# Designing a minibinder for a Gongylonema pulchrum protein

The target is the Conserved Oligomeric Golgi complex subunit 6 C-terminal domain-containing protein from Gongylonema pulchrum.

Target sequence: MDPLNQAIQISATQLHSPLDVAVYTLNCLSAVNAVIILYQFTDARLEMIKAQMDANIDVLVSEQATSILTQTGLIELYRKSAAHQASQGSLSEIAGMEPSRISSAMILFDSFLSNPDSYKLDQCVKLSDLVRERTAENVVAAYGIIYNKVADPENKYPQLSMKTVEQVGFFFFRNSVFFSFFFFFL

Starting binder, the first template: EEEEEEEKEEKSKKKRQKIRKEEFKELYAGGDEEEKEIRLEIFELTDALRDRRARRRRRRRRRRRR

Predicted starting complex, target first:
């Protein structure tokens, strides 16, 4: 029984959005973890706290990635690219994936890459670099699925002005202390 | 024997992924169905990338033990 965890969950239910719930919960669990690591608790209790922290990190990362993909026009391109099978025909002929739609989204995405600070996570400073890095990883992966489909000759796209996946990654990670580690292990 | 162990590990991974997916869905219960579907699709990508990082960490630990 973990009354402290119950108190955290009850307090979190007073918040308005899943993002705010995740930030609050993660801050609380981080403080609990810092205290618990000073004592010899069972592995099961430490694993439970770590699993709850990981779940809240994933909510933050997922919500931030969704926001970026939506505001840059990539979200529907990703959904259709990820669901597309060659048996359905050329992707460029499917509604919503016309070459003009790709080009329009690239304009919005290039603008975002020029100023990525438009979305900021203020409440969890200690973990903000980790969340930012994993959010960027999500967006780069989603972009890569779109890119690979557009680059496939069977999808019949004309030559479009698209950054490579590596170029996109460079823009997200150019000032990160994890920059070399990310590219080293690709 | 090794094949059996790998199948059990893969089965356990899929079970953990299903649990995480169900927990995520509970956060958006009662919302718009299309918005929930979009968020679940991005969460599945998030979860896949977590699994990829876990596999990379296991490979690094194996190399160090050699």

All structures and binding outcomes here are computed predictions, not measurements.

## Trial 1

Problem: Binder Arg60 and Arg63, in helix 2, make no lasting target contact. What do Arg60Val and Arg63Ile do?

Solution: The ranking hardly moves, and the template stays. Neither new residue engages the target, which likely explains the indifference.

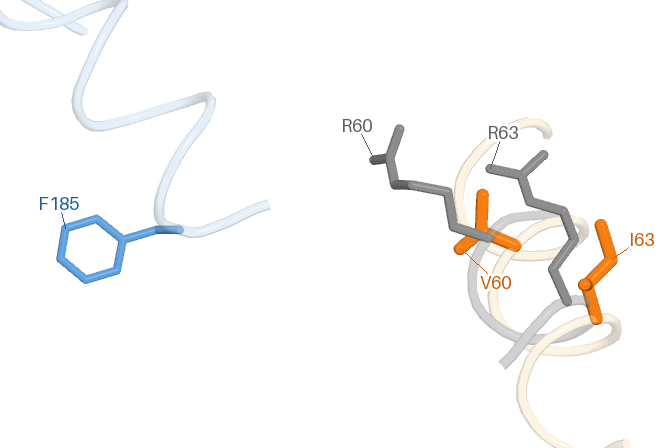
Arg60Val and Arg63Ile, with old side chains gray, new ones orange and target Phe185 blue. Here and below, any dashes link polar atoms that lie close in one sampled model; a bond that most other predictions lack is treated as absent in the text.

## Trial 2

Problem: Binder Tyr28, in helix 1, lies against target Pro18 and hydrogen-bonds to target Glu63, the salt-bridge partner of binder Arg39 in helix 2. How do Tyr28Met and Arg39Ala fare?

Solution: The design ranks far lower and cannot be placed reliably. Removing both partners of Glu63 may be responsible, though the substitutions' effects cannot be separated.

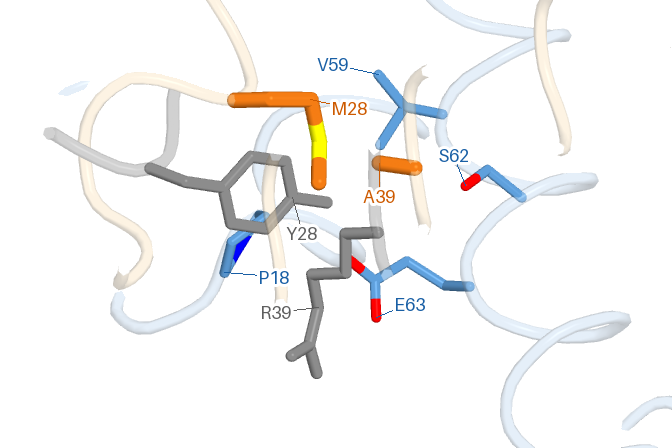
Tyr28Met and Arg39Ala with target Pro18 and Glu63.

## Trial 3

Problem: Binder Leu27 rests on target Val59, and binder Tyr28 on target Pro18 and Glu63. What follows from Leu27Met with Tyr28Arg?

Solution: The modelled interface deteriorates. The methionine keeps Val59 and adds target Val21, but the arginine finds no stable partner. Losing the tyrosine's contacts plausibly outweighs new ones from helix 1 to target Glu47 and Ala51.

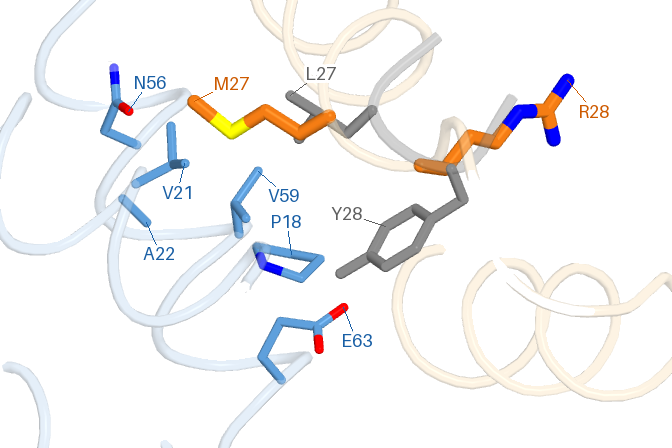
Leu27Met and Tyr28Arg with target Pro18, Val21, Val59 and Glu63.

## Trial 4

Problem: Binder Leu49, in helix 2, nestles against target Glu137, Asn138 and Ala141. What does Leu49Thr do?

Solution: It is predicted to be severely damaging, leaving no dependable binding arrangement. Shorter, more polar threonine probably cannot replace leucine's packing, and it is less suited to a helix.

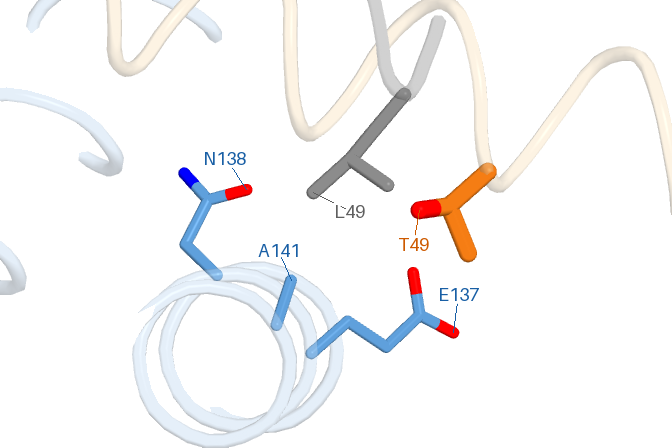
Leu49Thr with target Glu137, Asn138 and Ala141.

## Trial 5

Problem: Binder Glu34 pairs with target Arg79 near target Glu76, while binder Leu45 covers target Tyr78, Asn138, Ala141 and Ala142. How do Glu34His and Leu45Ile fare?

Solution: The design ranks lower. Histidine loses the salt bridge, and both the isoleucine and binder Leu49 lose Ala141. Isoleucine's branching near the backbone may fit poorly, but either substitution could contribute.

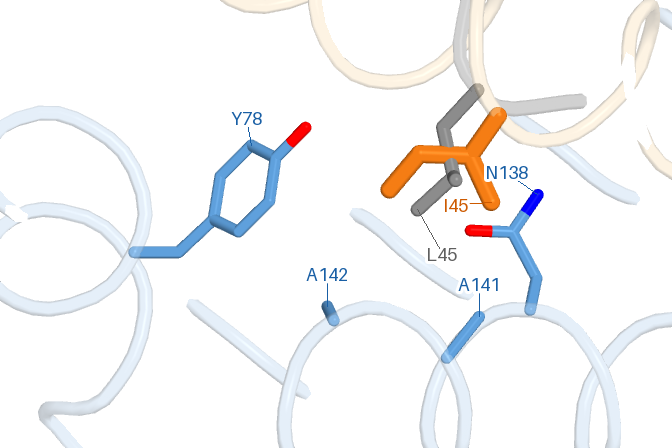
Leu45Ile with target Tyr78, Asn138, Ala141 and Ala142.

## Trial 6

Problem: Binder Arg50 forms salt bridges with target Asp54 and Asp58 and hydrogen-bonds to Asp54's backbone, yet sits near positive target Arg134. What does Arg50Ala do?

Solution: It is predicted to impair binding. Alanine only grazes Asp58, suggesting that arginine's attraction to the acidic patch outweighs the nearby repulsion.

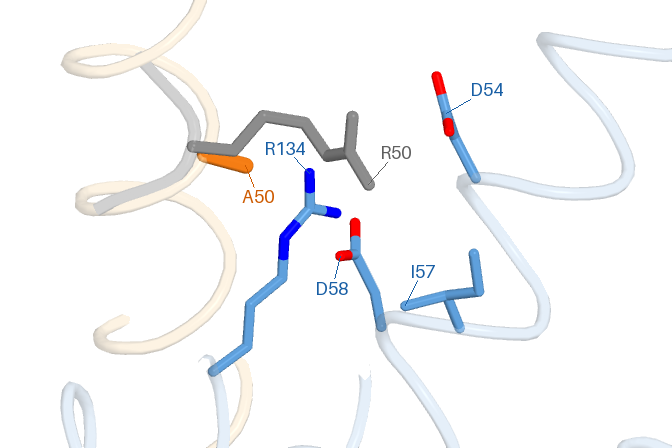
Arg50Ala with target Asp54, Asp58 and Arg134.

## Trial 7

Problem: Binder Arg39 forms a salt bridge with target Glu63. What happens with Arg39Lys?

Solution: The substitution is predicted to be tolerated, and the template stays. Lysine lies against Glu63 and preserves the bridge, so either positive side chain seems to serve.

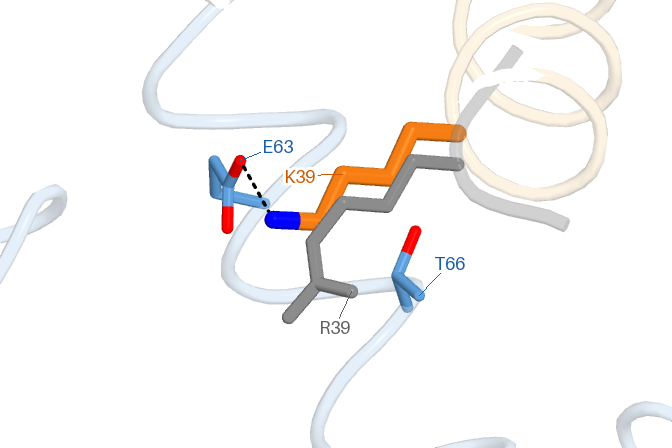
Arg39Lys with target Glu63 and Thr66.

## Trial 8

Problem: Binder Tyr28 hydrogen-bonds to target Glu63, and binder Glu37 brushes target Arg79. What do Tyr28Phe and Glu37Pro bring?

Solution: The modelled interface deteriorates. Phenylalanine keeps the ring's packing without the hydrogen bond, proline still only brushes Arg79, and binder Glu34 loses its salt bridge. The missing hydroxyl, proline's strain on helix 2, or both may outweigh packing gained along helix 1.

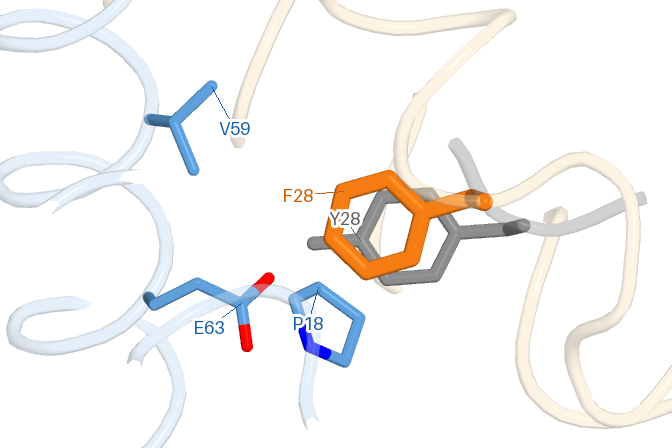
Tyr28Phe with target Pro18, Val59 and Glu63.

## Trial 9

Problem: Binder Glu41 forms a salt bridge with target Arg79, and binder Phe43 leans on target Asp58 and Ser62. How do Glu41Asn and Phe43Tyr fare?

Solution: They rank about level with the template, which stays. Asparagine hydrogen-bonds to Arg79, which loses its bridge to binder Glu34, and tyrosine makes only glancing contact. A new hydrogen bond from binder Thr46 to Ser62 may help compensate.

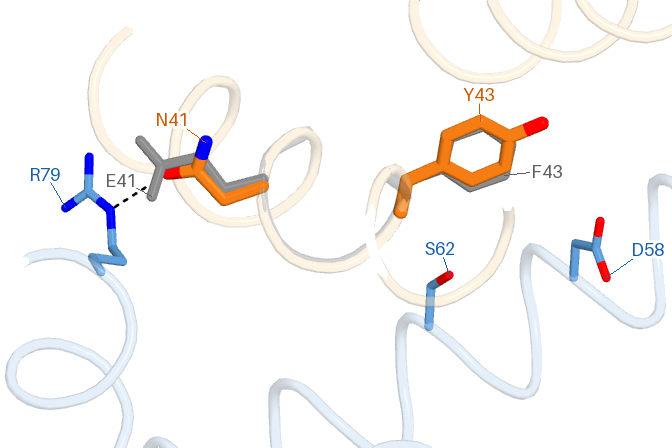
Glu41Asn and Phe43Tyr with target Asp58, Ser62 and Arg79.

## Trial 10

Problem: Binder Ile19 and Arg20, in helix 1, have no consistent target partners. What do Ile19Val and Arg20Met do?

Solution: The modelled interface improves, and both enter the template. Valine meets target Gln52 and Ala55, and methionine meets target Ala55, Asp58 and Val59. Binder Lys15, Arg16 and Glu23 also gain contacts. Together the substitutions seem to settle helix 1 against a partly nonpolar surface.

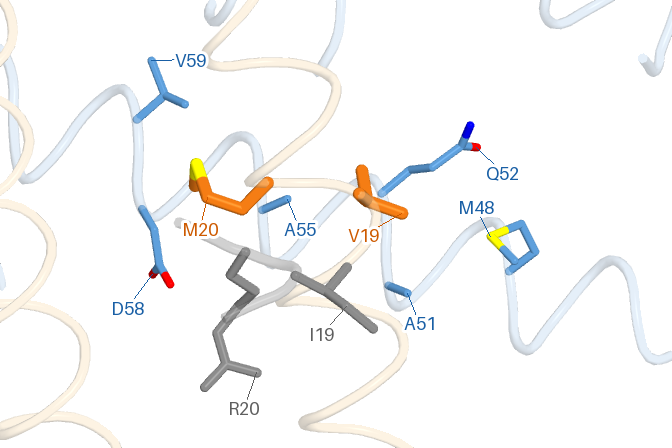
Ile19Val and Arg20Met with target Gln52, Ala55, Asp58 and Val59.

## Trial 11

Problem: Binder Glu23 now hydrogen-bonds to target Asn56. What follows from Glu23Leu?

Solution: It is predicted to be advantageous and joins the template. Leucine lies across target Ala55, Asn56 and Val59. Extending the nonpolar face of helix 1 is apparently worth more than the hydrogen bond.

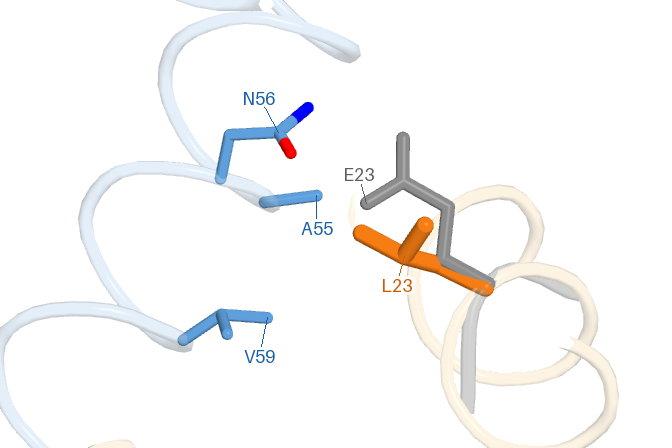
Glu23Leu with target Ala55, Asn56 and Val59.

## Trial 12

Problem: In this template, binder Leu27 touches target Pro18, Val21 and Val59. What does Leu27Trp do?

Solution: The modelled interface deteriorates sharply. Tryptophan loses Val21, and binder Leu23, Tyr28 and Arg39 each give up some packing. The bulky ring probably displaces its neighbours.

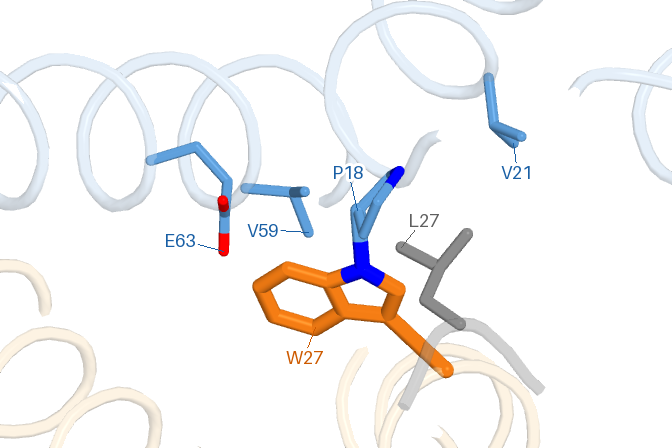
Leu27Trp with target Pro18, Val21 and Val59.

## Trial 13

Problem: Binder Leu23 covers target Ala55, Asn56 and Val59, while binder Glu34 pairs with target Arg79. How do Leu23Phe and Glu34Asp fare?

Solution: The design ranks far lower. Phenylalanine shifts to target Val21 and Val59, binder Leu27 and Phe43 lose Val59, and the shorter aspartate has no steady partner. Crowding by the ring is a plausible cause, though neither substitution is tested alone.

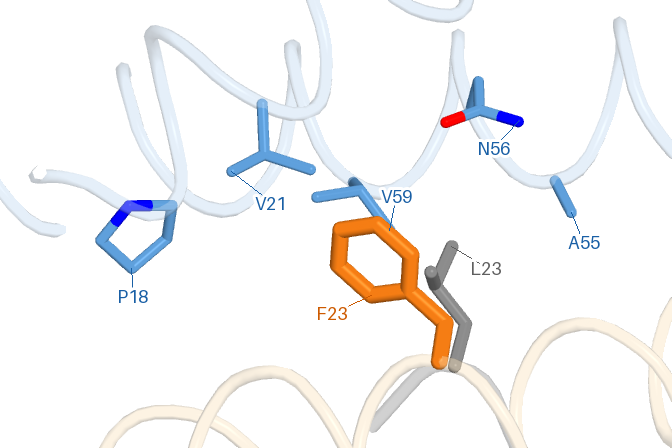
Leu23Phe with target Val21, Ala55, Asn56 and Val59.

## Trial 14

Problem: Binder Arg50 still bridges target Asp54 and Asp58. What does Arg50Ala do in the current template?

Solution: Once again, it is predicted to impair binding. Alanine makes no lasting contact, and the added helix 1 packing apparently cannot replace these salt bridges.

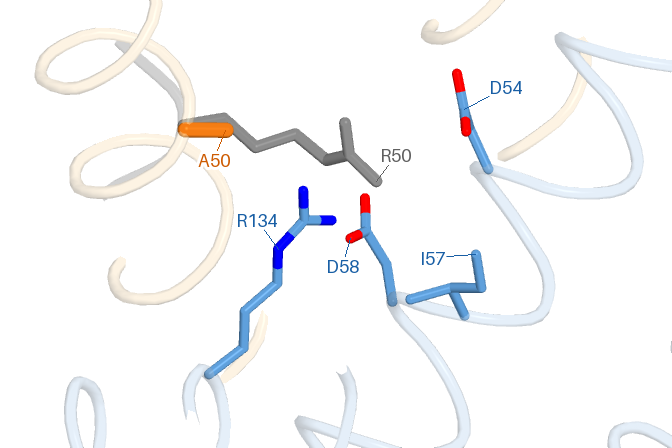
Arg50Ala with target Asp54, Asp58 and Arg134.

## Trial 15

Problem: Binder Ile42 sits against target Ser62, Ile75 and Tyr78, and binder Thr46 hydrogen-bonds to target Ser62 and Asn138. What happens with Ile42Glu and Thr46Ala?

Solution: The pair is predicted to be highly damaging, and the binder's placement becomes uncertain. A charge in a largely nonpolar patch, the loss of threonine's hydroxyl, or both could explain this.

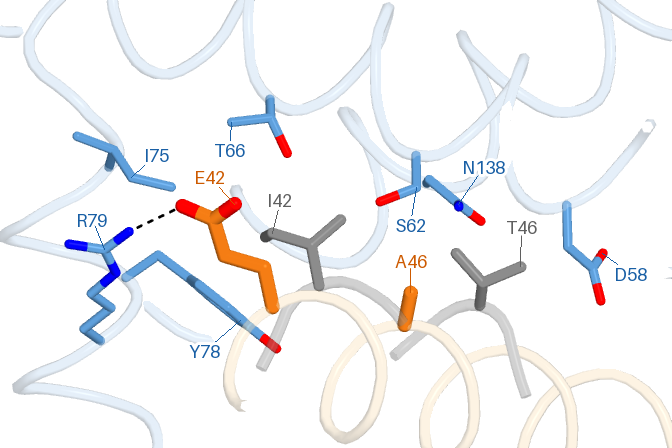
Ile42Glu and Thr46Ala with target Ser62, Ile75, Tyr78 and Asn138.

## Trial 16

Problem: Binder Phe43 rests on target Asp58, Val59 and Ser62. What does Phe43Met do?

Solution: Predicted binding is essentially unchanged, and the template stays. Methionine reaches the same residues, so an aromatic ring seems unnecessary.

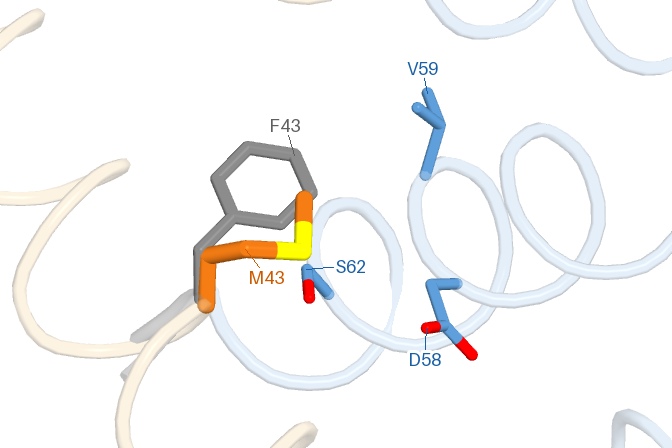
Phe43Met with target Asp58, Val59 and Ser62.

## Trial 17

Problem: Binder Glu41 lies along target Arg79 in a salt bridge. How does Glu41Met fare?

Solution: It ranks about the same and is not kept. Methionine contacts target Ile75, Tyr78 and Arg79, while binder Ile38 loses Arg79. The new packing may roughly balance the lost bridge.

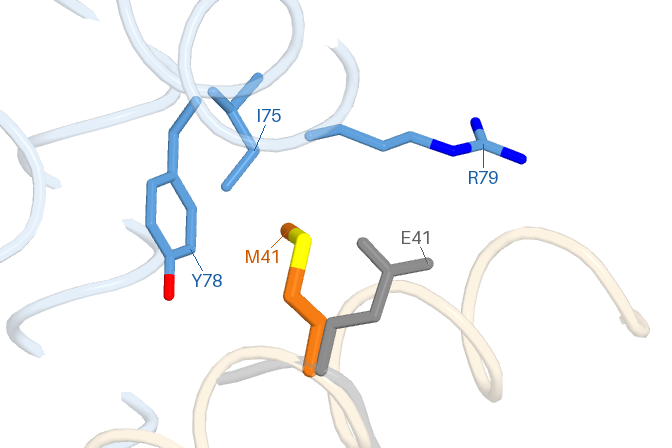
Glu41Met with target Ile75, Tyr78 and Arg79.

## What the target wants

The best design carries Ile19Val, Arg20Met and Glu23Leu. It ranks far higher than the start, with a confidently predicted interface.

Final sequence: EEEEEEEKEEKSKKKRQKVMKELFKELYAGGDEEEKEIRLEIFELTDALRDRRARRRRRRRRRRRR

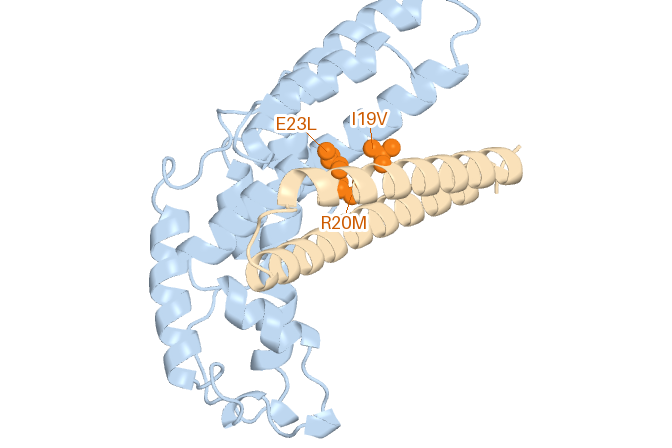
The final complex, with the target pale blue, the binder pale orange and the substituted side chains as orange spheres.

On binder helix 1, the predictions favor moderately sized nonpolar side chains at 19, 20, 23 and 27, facing the surface around target Ala55 and Val59. They also favor keeping binder Tyr28 and a positive residue at 39 beside target Glu63.

On helix 2, they favor binder Leu49 against target Glu137, Asn138 and Ala141, and binder Arg50 at target Asp54 and Asp58. Nonpolar Ile42 and Leu45 and hydrogen-bonding Thr46 also look worth keeping in the binder, although that evidence, as for Tyr28, comes from paired substitutions. Binder positions 41, 43, 60 and 63 are more permissive.

The predictions disfavor tryptophan at binder position 27, threonine at 49 and alanine at 50. With less certainty, they also argue against phenylalanine at 23, proline at 37 and a negative charge at 42.